# Reshaping an antibody against the fruit fly protein GD13993

The starting design is a 235-residue antibody Fv modelled against a largely helical surface of GD13993, a protein from the melanogaster subgroup.

Target: MPTFEEIVEKAKNFKNLPSKEEFLEFYGYYKQATVGDCNIEEPEDEEKKARYNAWKSKAGLTAEDAKAYYIEVYKKYAPQYE

Starting design: VH: QVQLQQSGAEVKKPGESLKISCKGSGYSFTRYDIGWVRQMPGKGLEWMGIILLPIDTARYSPSFQGQVTISADKSISTAYMQWSSLKASDTAMYYCARRNFRSRGRRRGETRPSGYIWGQGTMVTVSS VL: DIQMTQSPSTLSASVGDRVTITCRASQSIDSRLAWYQQKPGKAPKLLIYQASTLESGVPSRFSGSESGTEFTLTISSLQPDDFATYYCQQYYSLSGTFGQGTKLEIK

Heavy and light chain residues carry the prefixes H: and L:, and target residues have none. Numbering is sequential along each chain, not by an antibody scheme.

CDR-H2 supplies a hydrophobic patch. H:Leu52, H:Pro54 and H:Ile55 gather around Tyr69, with H:Ile55 also reaching Tyr29, Glu72 and Val73. H:Arg59 forms a salt bridge with Glu72, and H:Arg99 in CDR-H3 forms one with Asp65. H:Pro113 and L:Arg32 rest against Thr62, L:Tyr92 hydrogen bonds to Glu64, and L:Leu94 sits on Ala68.

Every structure and every change in binding described here is a computer prediction, with no lab measurement behind it. Each mutant is built on the current lead and compared with it.

## H:Thr57Val + H:Thr111Glu + L:Tyr92Phe

With these three substitutions, computed binding goes up. In CDR-H2, H:Thr57 only grazes Glu72, whereas the similarly shaped but nonpolar valine lies against Lys76. H:Glu111 stays peripheral, brushing Gly60 and Thr62. In CDR-L3, phenylalanine keeps the ring against Glu64 but gives up the hydrogen bond, which appears dispensable. The credit cannot be divided, and all three carry forward into the new lead.

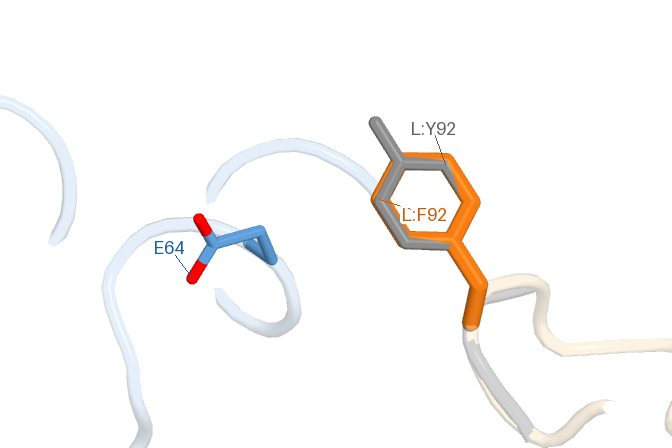
L:Tyr92Phe beside Glu64, with the old side chain in gray, the new one in orange and the target in blue. Throughout, dashed lines are the polar contacts of just the one model drawn; only those that persist from model to model count as bonds in the text.

## H:Pro54Leu

This mutant is expected to be a much weaker binder. Proline sits against Tyr69, and with leucine the model finds no reliable docking arrangement. Proline is compact and restrains the backbone, so its replacement may disturb both the fit and the shape of CDR-H2.

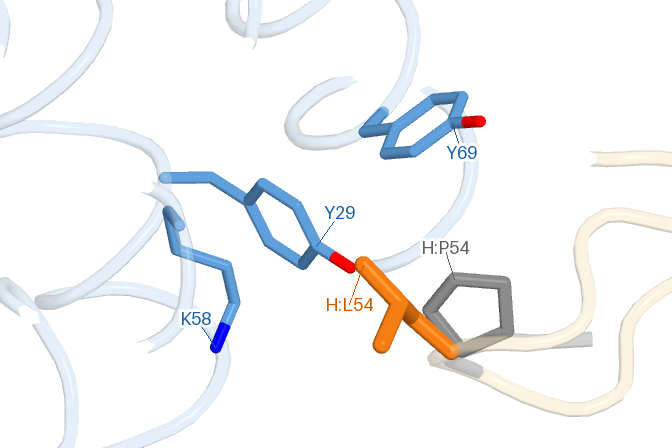
H:Pro54Leu with target residues Tyr29, Lys58 and Tyr69.

## H:Arg99His + H:Arg112Gln + L:Leu94Val

The combination underperforms badly in silico, and the antibody docks differently. Histidine, shorter and mostly neutral, loses the salt bridge to Asp65. L:Val94 leaves Ala68 and only skims Gly60 and Leu61, while H:112 has no lasting target contact either way. The lost bridge is a plausible cause, though not isolated here.

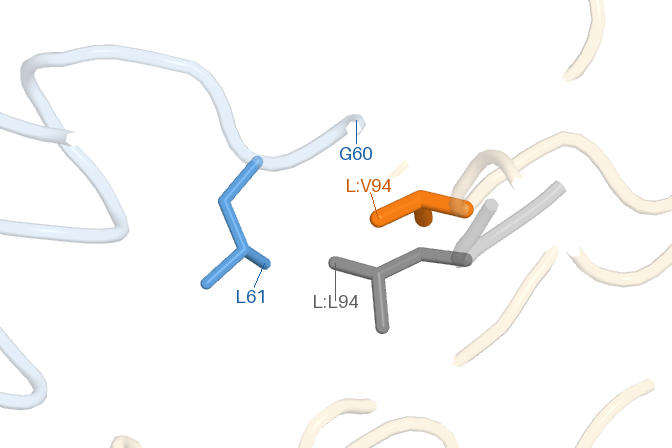
L:Leu94Val near Gly60 and Leu61.

## H:Arg99Ser

On its own, this substitution is predicted to be severely damaging. Serine has neither the reach nor the charge to pair with Asp65, and no dependable complex emerges. That points to the arginine as an anchor.

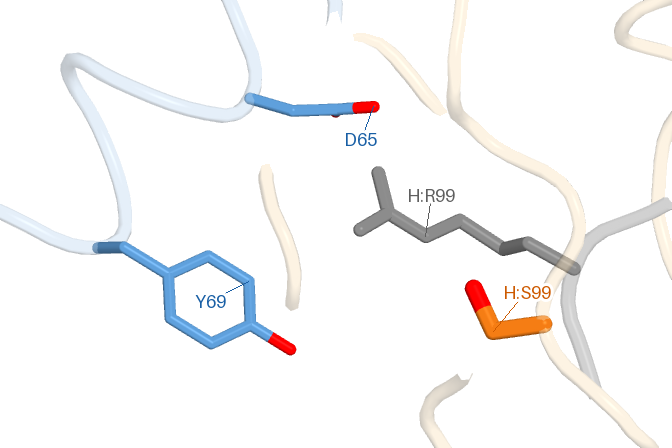
H:Arg99Ser with Asp65 and Tyr69, overlaid on the lead's pose.

## H:Tyr32Lys + H:Asp33Ile + H:Ile55Val

Computed binding drops sharply, and the placement becomes uncertain. In CDR-H1, H:Tyr32 makes no consistent contact and H:Asp33 just brushes Tyr69. H:Ile55, by contrast, nestles among Tyr29, Tyr69, Glu72 and Val73, and its backbone hydrogen bonds to Lys76. Valine may underfill that site, but the CDR-H1 changes could also be responsible.

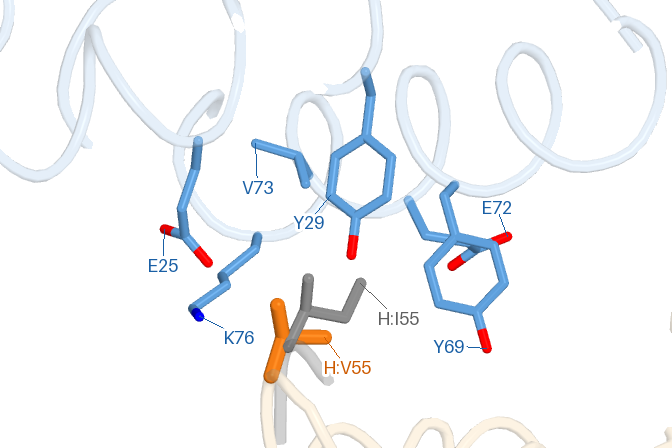
H:Ile55Val among Glu25, Tyr29, Tyr69, Glu72, Val73 and Lys76, overlaid on the lead's pose.

## H:Tyr32Glu + H:Val57Leu + H:Pro113Arg

A far weaker binder is expected from this trio. H:Arg113 trades proline's contact with Thr62 for a salt bridge to Asp65, but the pose shifts. H:Leu57 loses valine's hold on Lys76 and only grazes Glu72, and H:32 still has no firm contact. The new charge pair does not make up for the other changes.

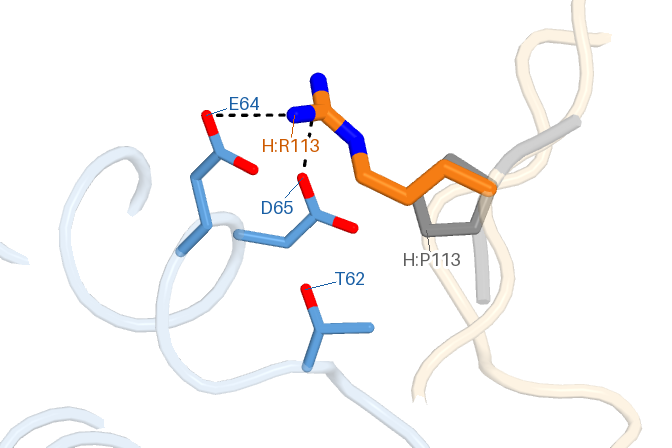
H:Pro113Arg with Thr62, Glu64 and Asp65.

## H:Gly109Asn

This CDR-H3 substitution is predicted to be tolerated, with no clear gain. Glycine skims Asp37 and Gly60, and asparagine skims only Asp37, as might be expected at a loosely engaged edge. Elsewhere, L:Arg32 settles against Thr62 and hydrogen bonds to it. The lead stays as it is.

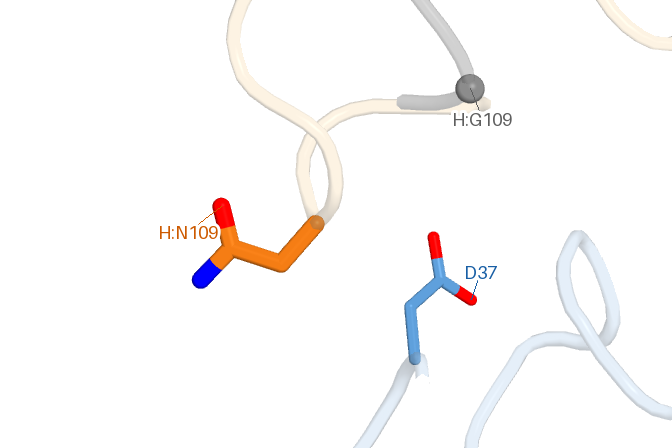
H:Gly109Asn near Asp37.

## H:Pro54Gly + H:Arg99Ile + L:Leu94Asp

Together these send computed binding steeply down, leaving no trustworthy pose. Glycine removes the ring that meets Tyr69, isoleucine cannot form a salt bridge with Asp65, and aspartate replaces the nonpolar partner of Ala68 with a negative charge facing an acidic helix. Any of these could contribute.

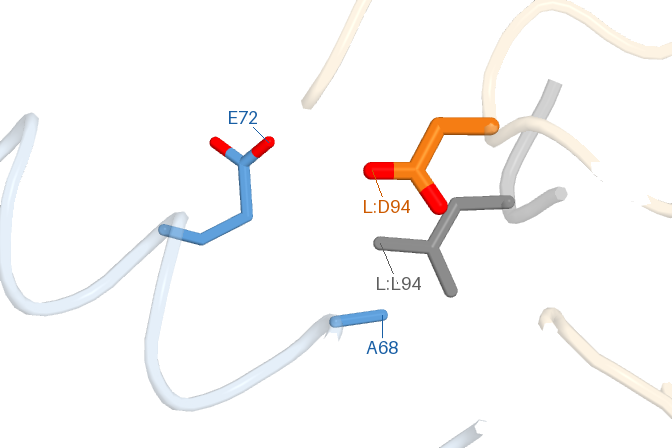
L:Leu94Asp with Ala68 and Glu72, overlaid on the lead's pose.

## H:Ile55Pro + H:Arg99Gly + H:Phe101Ile

This mutant falls far behind the lead in silico and cannot be docked with confidence. Proline replaces the side chain that spans Tyr29, Tyr69, Glu72 and Val73, and may bend the backbone that bonds to Lys76. H:Phe101 has only a glancing contact with Asp65 to lose. Removing H:Arg99 could account for the result by itself.

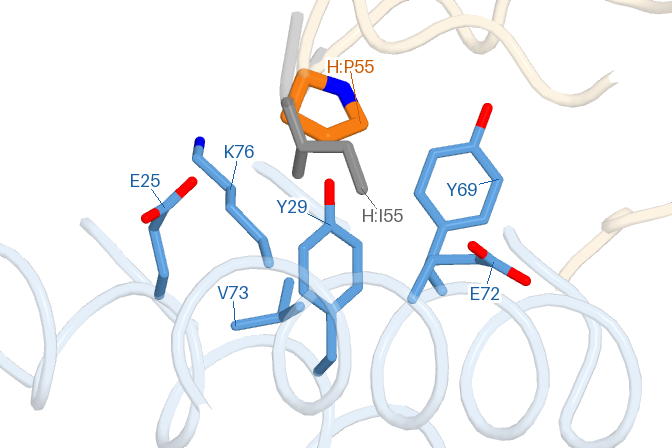
H:Ile55Pro among Glu25, Tyr29, Tyr69, Glu72, Val73 and Lys76, overlaid on the lead's pose.

## H:Asp33Glu + H:Pro54Val + L:Leu94Asn

Here the prediction is for a weaker binder, in a different orientation. H:Val54 keeps the contact with Tyr69 and adds Glu72, but H:Glu33 loses aspartate's light touch on Tyr69. The polar L:Asn94 leaves Ala68 and just brushes Leu61 and Asp65. A small hydrophobic residue can evidently reach Tyr69 from H:54, though this combination does not preserve the original fit.

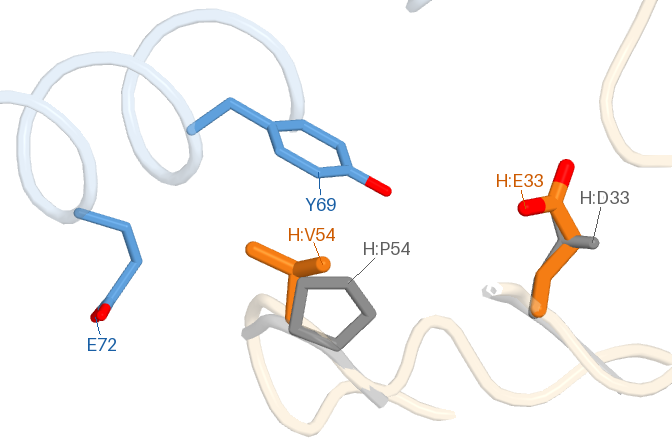
H:Pro54Val and H:Asp33Glu with Tyr69 and Glu72.

## L:Asp30Arg

Computed binding is essentially unchanged by this charge reversal in CDR-L1. Aspartate has no regular partner on the target, while arginine forms a salt bridge with Glu64. Exposed charge pairs often yield little because they compete with water, which may be the case here. The substitution is not kept.

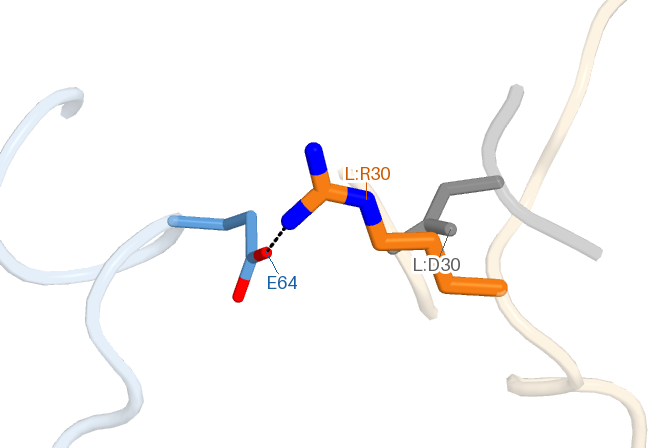
L:Asp30Arg beside Glu64.

## H:Pro54Ala + H:Ile55Val + L:Arg32Glu

This set is predicted to be highly damaging, and no convincing complex forms. Both CDR-H2 substitutions trim the hydrophobic surface that covers Tyr69. L:Arg32 only just reaches Thr62 in the lead, but glutamate there adds negative charge near an acidic stretch. The effects cannot be separated.

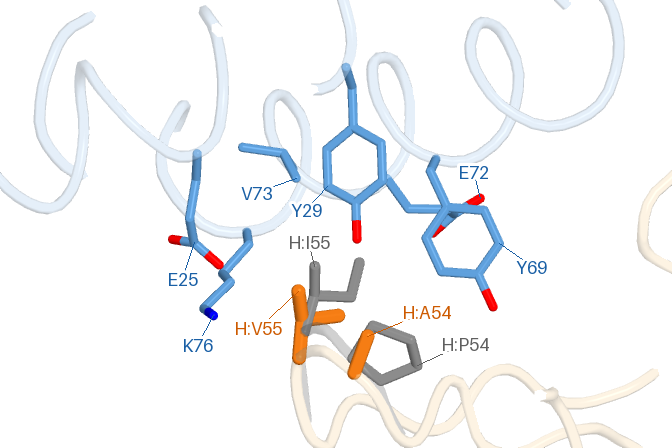
H:Ile55Val and H:Pro54Ala with Glu25, Tyr29, Tyr69, Glu72, Val73 and Lys76, overlaid on the lead's pose.

## L:Leu94Tyr

The tyrosine mutant underperforms by a wide margin in silico. It keeps leucine's contact with Ala68 and adds a hydrogen bond to Glu72, while H:Asp33 moves closer against Tyr69. These contacts do not explain the loss, although the bulky ring may fit less comfortably than leucine.

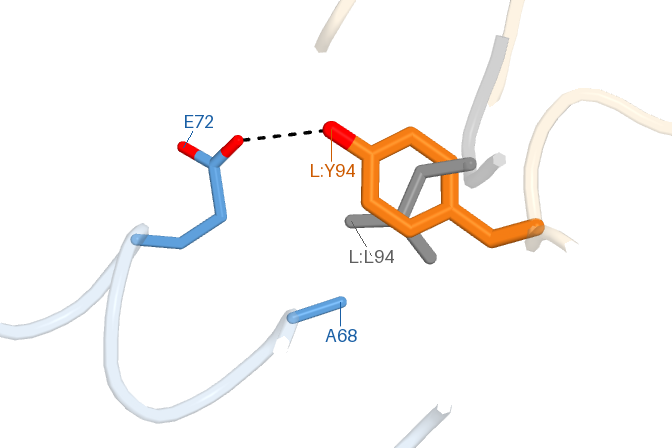
L:Leu94Tyr with Ala68 and Glu72.

## H:Phe101Arg

This CDR-H3 substitution is predicted to be advantageous. Where phenylalanine only grazes Asp65, arginine lies along Gly60 and Leu61 and hydrogen bonds to the backbone of Ser57 and Ala59. Backbone carbonyls exposed at a helix end are natural partners for its positive, hydrogen-donating tip.

The pose shifts too. H:Arg102 gains a main-chain hydrogen bond with Gly60, H:Asp33 engages Tyr69 and H:Val57 meets Glu72, while H:Pro113 leaves Thr62. This mutant becomes the current lead.

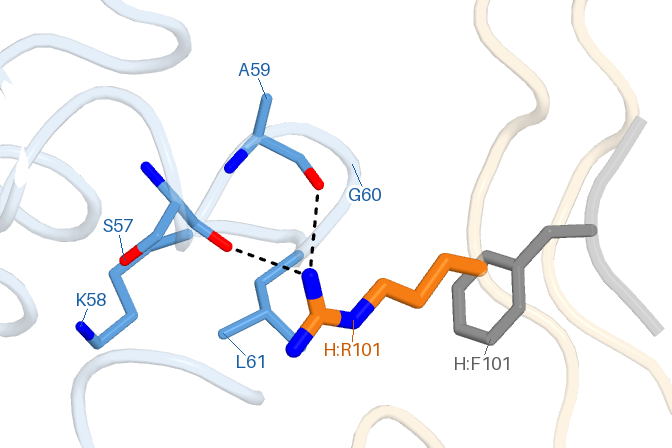
H:Phe101Arg beside Ser57, Lys58, Ala59, Gly60 and Leu61.

## H:Arg99Tyr

Computed binding falls a long way. Tyrosine loses the salt bridge to Asp65 and finds no stable contact in its place. As the pose shifts, H:Arg101 moves from Leu61 toward Asp65 and Tyr69, H:Arg102 swaps its bond with Gly60 for one to Ser57, and H:Val57 leaves Glu72. Since both small serine and large tyrosine fare poorly, arginine's charge and reach probably matter more than bulk.

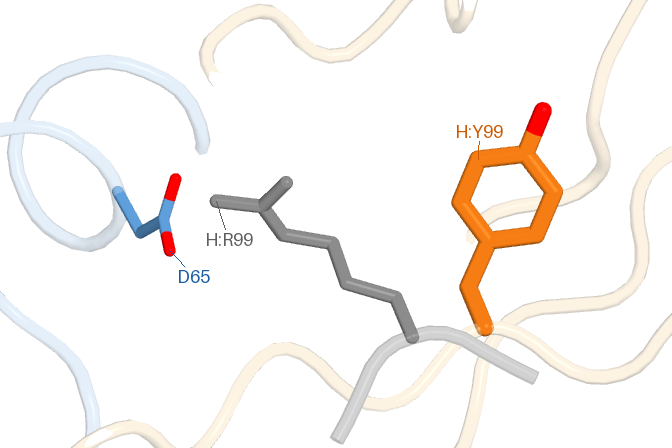
H:Arg99Tyr near Asp65.

## H:Asp33Ala + H:Arg112Glu + H:Ser114Arg

This mutant outperforms the current lead in silico. H:Asp33 lies against Tyr69 and hydrogen bonds to it, whereas alanine hardly reaches the ring. Neither H:112 nor H:114 holds a consistent target contact before or after, but H:Arg31 gains a hydrogen bond to the backbone of Ala59. Removing an acid from the interface or rearranging the charges in CDR-H3 may help indirectly, though no single cause is isolated. All three are kept.

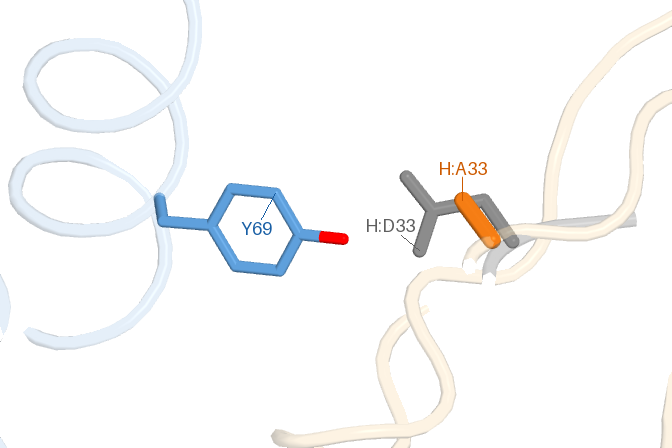
H:Asp33Ala beside Tyr69.

## The resulting design

The best design overall carries H:Asp33Ala + H:Thr57Val + H:Phe101Arg + H:Thr111Glu + H:Arg112Glu + H:Ser114Arg + L:Tyr92Phe. It has a confidently modelled interface and is expected to be a much stronger binder than the starting design.

Final design: VH: QVQLQQSGAEVKKPGESLKISCKGSGYSFTRYAIGWVRQMPGKGLEWMGIILLPIDVARYSPSFQGQVTISADKSISTAYMQWSSLKASDTAMYYCARRNRRSRGRRRGEEEPRGYIWGQGTMVTVSS VL: DIQMTQSPSTLSASVGDRVTITCRASQSIDSRLAWYQQKPGKAPKLLIYQASTLESGVPSRFSGSESGTEFTLTISSLQPDDFATYYCQQYFSLSGTFGQGTKLEIK

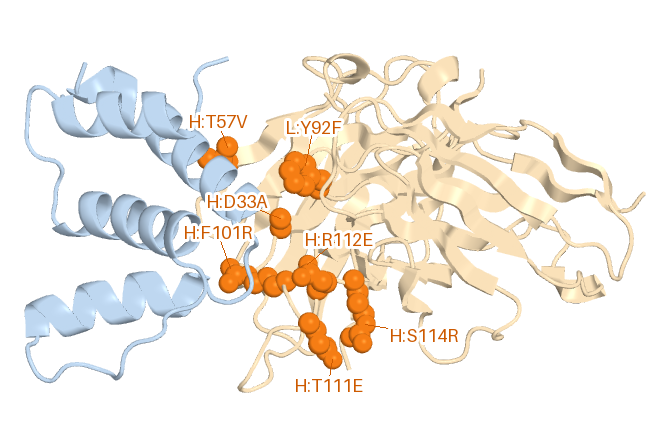
The final complex, with the target in pale blue, the binder in pale orange and side chains that differ from the start as orange spheres.

## What this target wants

The predictions favor a snug hydrophobic patch over Tyr69 and its neighbors, made of H:Leu52, H:Pro54, H:Ile55 and H:Val57. Proline at H:54 has support from a single substitution, while the case for H:Ile55 rests on its broad contacts and on combined mutants. On the light chain, they favor a medium-sized aliphatic residue, L:Leu94, on Ala68, and a plain aromatic ring at L:92 is enough against Glu64.

They also favor well-placed arginines. H:Arg99 pairs with Asp65, and every mutant lacking it does far worse in silico. H:Arg59 pairs with Glu72, though it is never varied. H:Arg101, joined by H:Arg31 and H:Arg102, grips the backbone from Ser57 to Gly60, and H:Arg102 also forms a salt bridge with Asp37 in the final model.

The models argue against replacing H:Arg99, disturbing H:Pro54 or putting a bulky ring at L:94. They also caution against adding polar contacts for their own sake: a new salt bridge to Glu64 brings no predicted gain, and a new hydrogen bond to Glu72 accompanies a large predicted loss.